Editing an antibody Fv against O27280

Our target was the protein with UniProt accession O27280, or a domain of it: MDSMNVPEVLEIKRIVEESESVKTFIFSWDFRREVRPGQFVMVWDFRDEKPMSVSLIDPVRSEIGISIRRVGEFTDRVHGLSEGDLLGIRGPYGRGFELMGRDILLVGGGIGMAPLAALADEATARGMRVDALVAARTADELLFLDRLEAAGVNISTCTDDGSCGFKGFAHERLLTLEENHDMAAVCGPEPMMFQVMRILDERDVPAQLSLERYMKCAVGICGQCCLDDTGFRVCAEGPVFWSQELSRVREFGRYRRDPAGRRVPW

We started from this Fv, numbered sequentially along its heavy (H:) and light (L:) chains: VH: QVQLVQSGAEVKKPGSSVKVSCKASGGTFSSYAISWVRQAPGQGLEWMGRIIPRFGKANYAQKFQGRVTITADKSTSTAYMELSSLRSEDTAVYYCARDSQYEGYFDPWGQGTAVTVSS VL: DIQMTQSPSSLSASVGDRVTITCRASQSISSYLSWYQQKPGKAPKLLIYAASSLQSGVPSRFSGSGSGTDFTLTITSLQPEDFATYYCQQSYDTPRTFGQGTKVEIK

The predicted pose of the binder on its target:
């Protein structure tokens, strides 16, 4: 049995408050288990286990950071933890982002900026020019702006309520931005990602998008993370997909499935 | 590109309070923390506390807990530090600085505000 | 609180000298350490962050090293404009704390 399929109990080394509802938990990590931006981990609080985005990958300090939005009972319990408390971590799992070219556009909505912050660090370390469009409902929910600026990322912001930057949705702001990137990486609410993907496809910008689906095993066995139409398993063939792969998936941007397999609107 | 401009020097009597302002330009004010650091004449640097304007939440060094209040006004991109019950030992230059949340370094710094506490 | 101890508290050196300043933390702080230069009447200026990363616009004669508890700032060829007081600062934990400073005099 692969050791990454069993949770390793790790001490919370540090907690960074990213917003009122988002915290980043930092752990020591043995990078013999390689981690790529866009991969995810399963976080175990000794009662339940949920997939979470890796937002910080620091081999020099032997650290990873996992950003967790408070949205329910599990994440409420995790947000109540302190430095020195324990969590189980298994993984990483899934396919990460691939970097290409010299100019990359990141489009992130809400917590979707977490894997893109990790990708931005890697892209800037390679000497790429990085533009980021960071979206949220309000200014207070914009994530990682200080970290991105410190890394030399060129930031554009949009908020639904106009409290910071462009007032409107990410795809509306995107229409007003430069069209000359070599690639894009997109993560956020699926309706946002669908609209952004359409614009990028029309501009012939190669795009990779990170999807969220219900997960149980995280290794491709149980089928809980499958996409309609293609049978792709988000935990194995994703969570990062090229836009061409998603163009054949009617489900994308329209609905999702609950744990019982029923269609529910986004 | 971020610039921090502080309010001018103040002379105060013991027992009173002082409120120093720190106006930011450049960058997105609500996206980073502002720390306050003081330096008594001929002495080293002493961290007082910080605010993350996005949360409106401040943290204070234990030494200053109960005497310092750090606030921010997002509409004017201005942070404030108020120190009450002033003593002669509070005579110092008070700096604001942008606080890099992950690395925790301070850059840039405001120009400093001299506060003199004398009877 | 994490205590930061600098050594020496002051030194005198000639232009062109190699200068070494040390900073010791009372517990491991990994590489969460920054170095600042402060000239009389001025705000501190960031030189080094993350123990060894040179801030943009800082001359390459400045370098930092160390991790854990022991850290060093090195100036490989002292220049007249390097007359200043130097501070280390840990960012591993709250409260943020500074070393007591090292005054570098050029004469």
């Amino acid at each position: 049995m692969d050791s990454m399929n069993v949770p390793e109990v790790l001490e919370i080394k540090r907690i960074v408050e990213e917003s009122e509802s988002v915290k980043t938990f930092i752990f020591s990590w043995d990078f013999r288990r390689e981690v790529r931006p866009g991969q995810f981990v399963m976080v175990w609080d000794f009662r339940d286990e949920k997939p979470m985005s890796v937002s910080l990958i620091d081999p020099v300090r032997s650290e990873i950071g996992i950003s967790i939005r408070r949205v329910g009972e599990f994440t409420d319990r995790v947000h109540g933890l302190s430095e020195g408390d324990l969590l189980g971590i298994r993984g990483p799992y899934g396919r990460g982002f691939e970097l290409m070219g010299r100019d990359i556009l990141l489009v992130g909505g809400g917590i979707g900026m977490a894997p893109l912050a990790a990708l931005a660090d890697e892209a800037t370390a390679r000497g790429m020019r990085v533009d980021a469009l960071v979206a949220a409902r309000t200014a207070d929910e914009l994530l990682f702006l200080d970290r991105l600026e410190a890394a030399g990322v060129n930031i554009s912001t949009c908020t639904d309520d106009g409290s910071c930057g462009f007032k409107g949705f990410a795809h509306e702001r995107l229409l007003t931005l430069e069209e000359n990137h070599d690639m894009a990486a997109v993560c956020g609410p699926e309706p946002m990602m669908f609209q952004v993907m359409r614009i990028l496809d029309e501009r012939d910008v190669p795009a990779q998008l990170s999807l969220e689906r219900y997960m149980k095993c995280a290794v491709g066995i149980c089928g809980q993370c499958c996409l309609d139409d293609t049978g792709f398993r988000v935990c194995a063939e994703g969570p990062v997909f090229w836009s061409q792969e998603l163009s054949r998936v009617r489900e994308f941007g329209r609905y999702r499935r609950d744990p019982a397999g029923r269609r529910v609107p986004w | 590109q971020v610039q921090l401009v502080q309010s001018g020097a103040e002379v105060k009597k013991p027992g009173s309070s002082v409120k120093v302002s720190c106006k930011a330009s450049g960058g997105t004010f609500s996206s980073y923390a502002i720390s306050w650091v003081r330096q008594a004449p001929g002495q080293g640097l002493e961290w007082m506390g910080r605010i993350i304007p996005r949360f409106g939440k401040a943290n204070y060094a234990q030494k200053f807990q109960g005497r310092v209040t750090i606030t921010a006004d997002k509409s004017t991109s201005t942070a404030y530090m108020e120190l009450s019950s002033l003593r002669s030992e509070d005579t110092a230059v008070y700096y604001c600085a942008r606080d890099s949340q992950y690395e925790g370094y301070f850059d840039p710094w405001g120009q400093g505000t001299a506060v003199t506490v004398s009877s | 609180d994490i205590q930061m101890t600098q050594s020496p508290s002051s030194l005198s050196a000639s232009v062109g000298d190699r200068v070494t300043i040390t900073c010791r933390a009372s517990q491991s702080i990994s590489s969460y350490l920054s170095w600042y230069q402060q000239k009389p009447g001025k705000a501190p200026k960031l030189l080094i962050y993350a123990a060894s990363s040179l801030q943009s616009g800082v001359p390459s004669r400045f370098s930092g090293s160390g991790s854990g508890t022991d850290f060093t700032l090195t100036i490989t060829s002292l220049q007249p404009e390097d007359f200043a007081t130097y501070y280390c600062q840990q960012s591993y934990d709250t409260p943020r704390t500074f070393g007591q400073g090292t005054k570098v005099e050029i004469k």

Every structure and binding effect described here was computed, and none was measured.

1. The first step combined H:S30->R, H:A33->Y and H:S100->D, and according to the prediction, the variant bound about as well as the starting Fv. In CDR-H1, H:S30 had made no lasting contact, whereas the longer, positive H:R30 reached target D140 and formed a salt bridge. Position H:33 stayed off the target, and H:D100 in CDR-H3 lost the serine's faint touch on target D146. A new salt bridge had brought no net gain, so the start remained the working design.

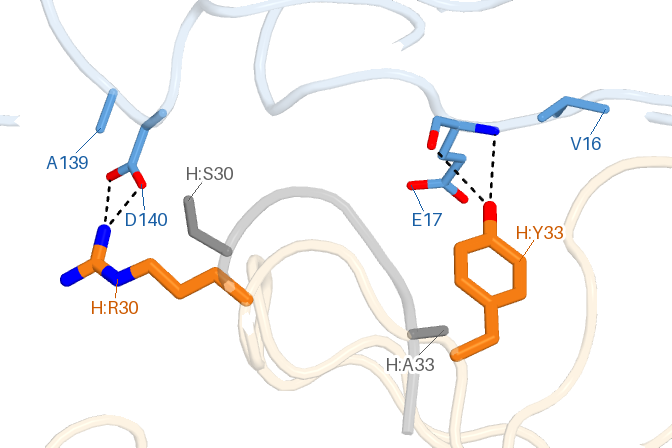
H:S30->R and H:A33->Y, with old side chains in gray, new ones in orange, and target V16, E17, A139 and D140 in blue. Here and below, any dashes link polar atoms that lie close in one sampled model; only those that persist from model to model count as bonds in the text.

2. As for H:Q101->H with H:Y105->W, this CDR-H3 pair was predicted to bind far more loosely than the working design. H:Q101 had hydrogen-bonded to the backbone of target E17, while H:Y105 had no stable partner. The variant could not be placed reliably, leaving no new contacts to inspect. Perhaps histidine could not reproduce the glutamine's bond, or the bulky tryptophan disturbed the loop. Neither edit was kept.

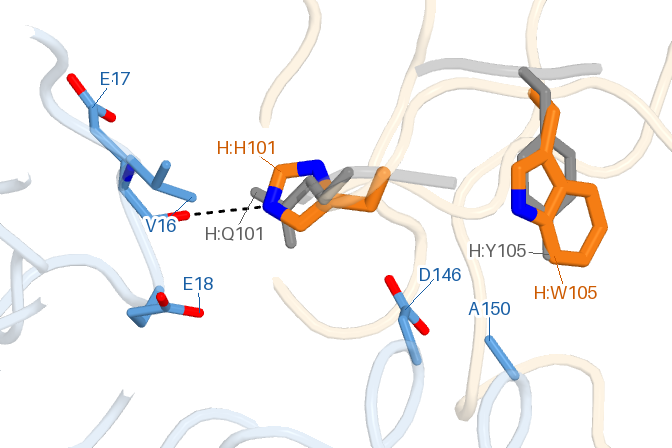
H:Q101->H and H:Y105->W, with target V16, E17, E18, D146 and A150.

3. With H:T28->I, H:S30->R and H:S100->D, predicted affinity stayed roughly level with the working design. In CDR-H1, the hydrophobic H:I28 settled against target L145 and C164, where threonine had made no regular contact. H:R30 again paired with target D140, and H:D100 again sat clear. Elsewhere, H:R54 lost its packing against target D140, as did L:Y32 against target E63, so gains and losses may have cancelled. The working design was unchanged.

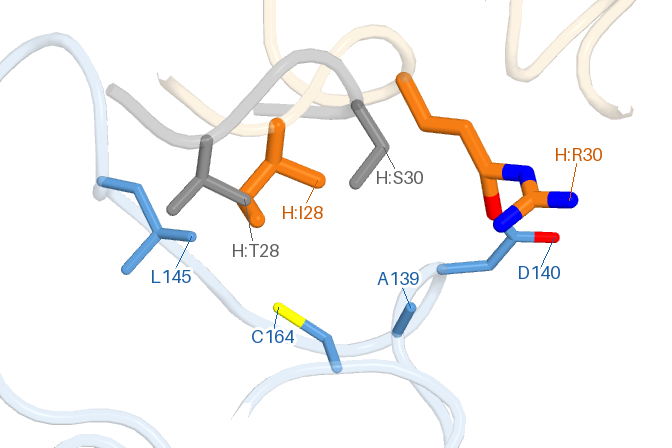
H:T28->I and H:S30->R, with target A139, D140, L145 and C164.

4. The computed affinity conferred by H:S30->R, H:S100->D and L:R96->Y far exceeded that of the working design. This time H:R30 formed its salt bridge with target D146, while H:D100 still had no partner. In CDR-L3, L:Y96 brushed target R14, which the arginine had not steadily touched. Target R14 gained a hydrogen bond from the L:S91 backbone but lost those from H:Y102 and L:Y32, and H:K74 lost its salt bridge to target D140. The interface may have settled into a better arrangement, though no single edit could be credited. All three entered the working design.

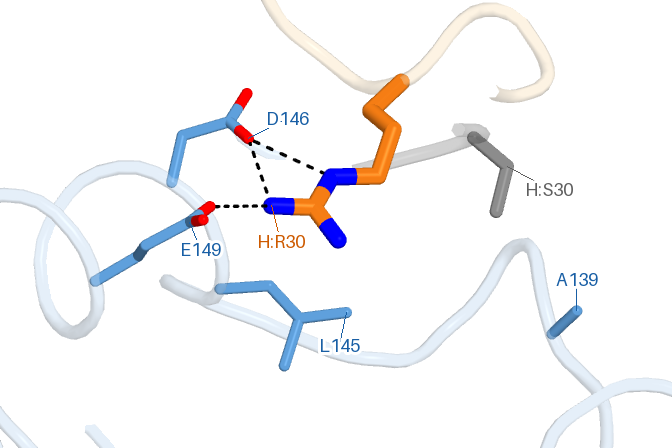
H:S30->R, with target A139, L145, D146 and E149.

5. In the presence of H:S31->H and H:Q101->N, modelled binding appeared greatly diminished. H:S31 in CDR-H1 had grazed target E17, E18 and D146, while H:Q101 had rested on target V16 and hydrogen-bonded to R14 and the E17 backbone. No trustworthy structure emerged for the variant. Asparagine is one carbon shorter than glutamine and may have fallen short of that backbone, although crowding by the histidine was also possible. Both edits were dropped.

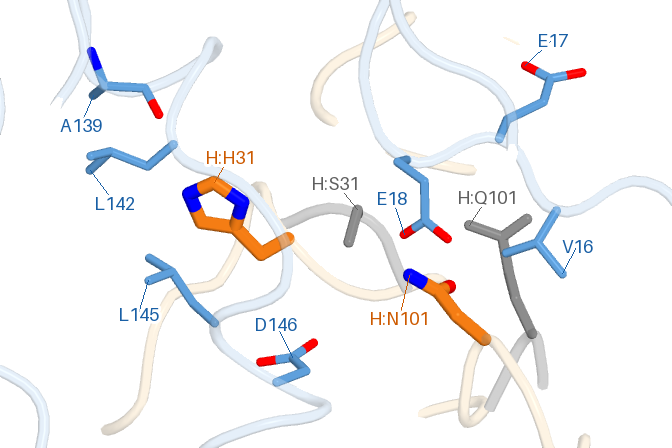
H:S31->H and H:Q101->N, with target residues including V16, E17, E18 and D146.

6. Next came L:S31->E alone, and the predicted verdict was a severely impaired binder. This CDR-L1 serine had hydrogen-bonded to target R61 through both backbone and side chain. You might expect glutamate to suit an arginine, but the complex could no longer be modelled with confidence. The likely lesson was that a small hydroxyl fitted here and a longer, charged group did not. The serine stayed.

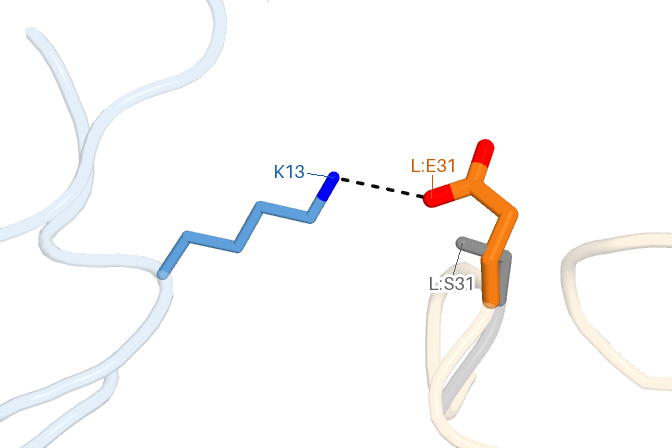
L:S31->E, with the old binder laid onto the new pose and target K13 drawn.

7. The next step paired H:S31->T with the reversion L:Y96->R, and according to the prediction, it bound better than the working design. H:T31 turned the serine's glancing contacts into a hydrogen bond with target D146, and H:R54 gained one to the backbone of target D140. Threonine's extra methyl group may have helped orient its hydroxyl. L:R96 gave up the light touch on target R14, so the tyrosine had not been indispensable. The working design now differed from the start by H:R30, H:T31 and H:D100.

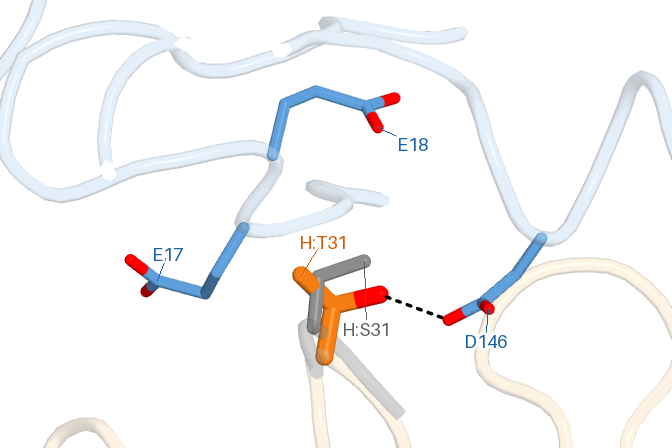
H:S31->T, with target E17, E18 and D146.

8. Turning to H:T31->S with L:A50->E, the variant was predicted to bind more loosely than the working design. H:S31 lost the hydrogen bond to target D146 and merely skimmed the surface. In CDR-L2, L:E50 lay against target R61, which alanine had hardly reached, but formed no salt bridge. L:Y92 also gained contact with target K13. The added packing apparently could not make up for the threonine, and neither edit was retained.

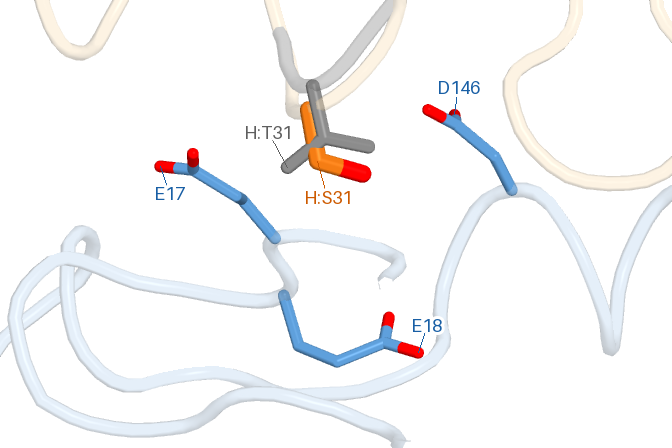
H:T31->S, with target E17, E18 and D146.

9. With H:T31->S and L:T94->Y, expected affinity sank below that of the working design. Position L:94 in CDR-L3 made no consistent contact as either residue, and the hydrogen bond from H:31 to target D146 disappeared again. That pointed toward the serine, although an indirect effect of the tyrosine could not be excluded. The working design stood.

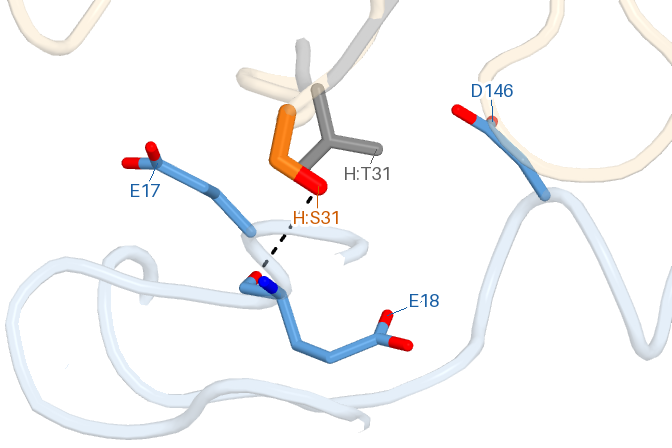
H:T31->S, shown beside target E17, E18 and D146.

10. The modelled affinity conferred by H:T31->S, H:D99->V and H:Y105->H trailed that of the working design. The two CDR-H3 positions had no firm target contact before or after. Notice that H:S31 kept the hydrogen bond to target D146 here, so that bond could not be the whole story. H:R54, however, lost its packing and backbone hydrogen bond at target D140. Threonine may have steadied the surrounding contacts, or the CDR-H3 edits may have altered the loop's shape. All three were discarded.

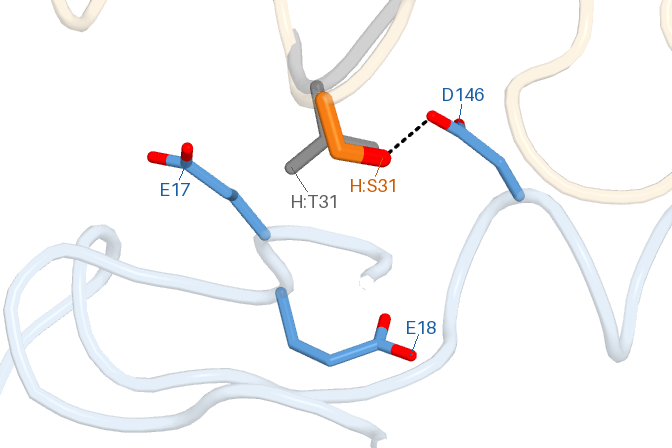
H:T31->S, drawn with target E17, E18 and D146.

11. In the presence of H:T31->S, H:N59->R and L:R96->L, predicted binding appeared diminished. In CDR-H2, H:R59 formed a salt bridge with target E83, where asparagine had been unengaged. Position L:96 remained without a steady partner, and L:Y92 met target K13. Meanwhile H:S31 lost the bond to target D146. Every return to serine had now fared worse, which suggested a preference for threonine, though the edit never came alone. Nothing was carried forward.

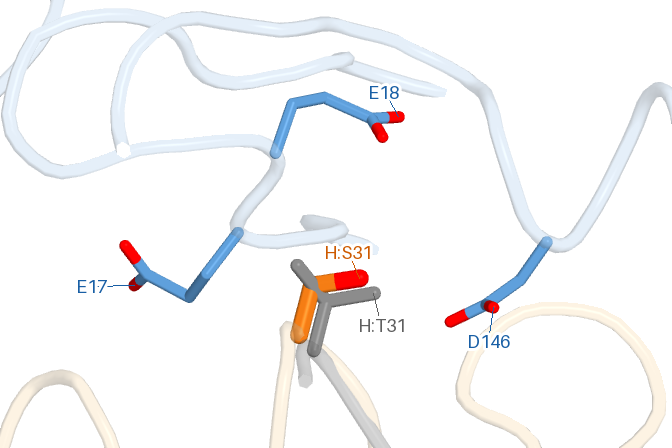
H:T31->S, alongside target E17, E18 and D146.

12. For H:K57->R with H:N59->R, the computed verdict was a probably impaired binder. H:K57 in CDR-H2 already had a salt bridge to target E17, which arginine preserved while adding packing. H:R59 again made a new bridge to target E83. These contacts looked favorable and did not explain the result. Both edits were left behind.

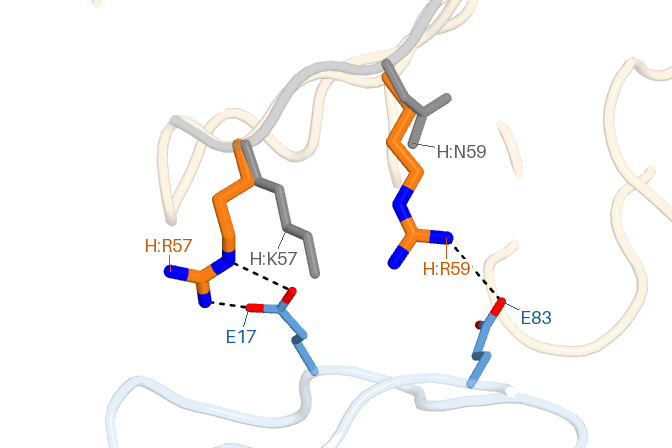
H:K57->R and H:N59->R, with target E17 and E83.

13. According to the prediction, the variant with H:Y105->N and L:S30->N bound better than the working design. In CDR-L1, L:S30 had only just reached target R61, whereas the longer L:N30 leaned on it and hydrogen-bonded to its backbone, a role that suits an amide. H:N105, like the tyrosine, made no persistent contact, and H:R54 lost a salt bridge to target D140. The added hold on target R61 was a plausible cause, but H:N105 could have helped indirectly. Both joined the working design.

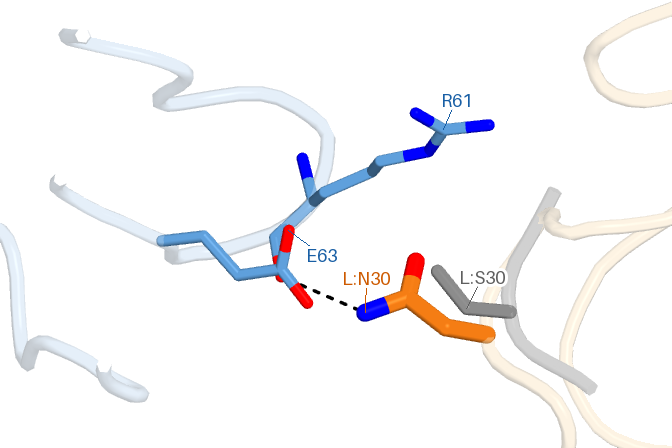
L:S30->N, with target R61 and E63.

14. As for H:T31->R alone, it was predicted to bind more loosely than the working design. Threonine had hydrogen-bonded to target D146 through backbone and side chain. Arginine instead lay against target E18 and bonded to the target backbone at E18, A139, D140 and L142. H:R30 lost a salt bridge to target E149, and H:R54 traded its backbone bond at target D140 for a salt bridge. The long side chain seemingly found new partners at the expense of a better arrangement around target D146, and threonine was kept.

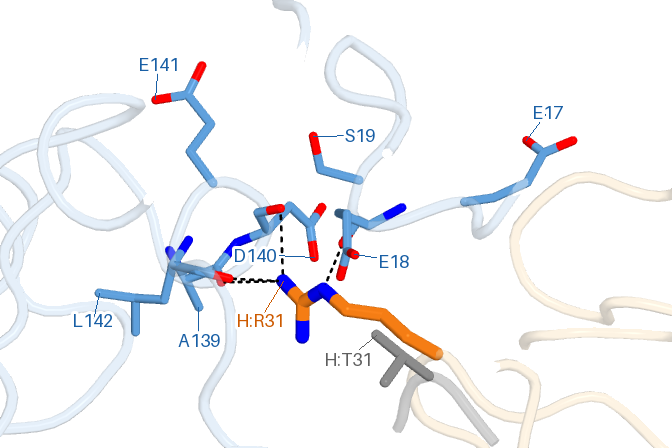
H:T31->R, with target residues including E18, A139, D140 and L142.

The best design overall came from step 13. It carried H:S30->R, H:S31->T, H:S100->D, H:Y105->N and L:S30->N, had a confidently modelled interface, and was predicted to bind far better than the start: VH: QVQLVQSGAEVKKPGSSVKVSCKASGGTFRTYAISWVRQAPGQGLEWMGRIIPRFGKANYAQKFQGRVTITADKSTSTAYMELSSLRSEDTAVYYCARDDQYEGNFDPWGQGTAVTVSS VL: DIQMTQSPSSLSASVGDRVTITCRASQSINSYLSWYQQKPGKAPKLLIYAASSLQSGVPSRFSGSGSGTDFTLTITSLQPEDFATYYCQQSYDTPRTFGQGTKVEIK

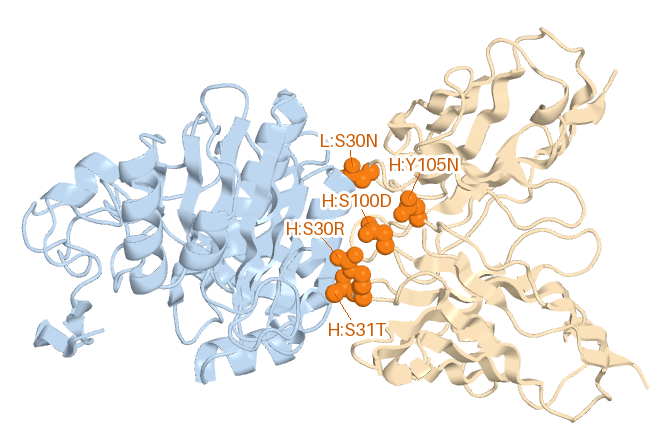
The whole final complex, with the target in pale blue, the binder in pale orange and side chains that differ from the start as orange spheres.

So what did this target want? At its acidic D146 and E149, the predictions favored a long, positive arginine at H:30 beside a compact, hydroxyl-bearing threonine at H:31. Around target R61, they favored small, neutral hydrogen-bonding residues, L:N30 and L:S31, with H:E103 supplying the opposite charge and L:Y32 an aromatic surface.

Along the target strand from R14 to E18, they favored keeping the long amide of H:Q101, although it was only ever replaced alongside another edit. The best model also used the aromatic H:Y102 against target V16, E18 and R147, H:F55 against target E17, S19 and E20, and the basic H:R54 and H:K57 at target D140 and E17. Of those four, only H:K57 was ever edited.

The predictions argued against glutamate at L:31 and arginine at H:31, and less directly against serine at H:31 or replacing H:Q101. Extra salt bridges did not reliably help, and the favored designs were those that engaged target D146 while keeping hold of the strand and of target R61.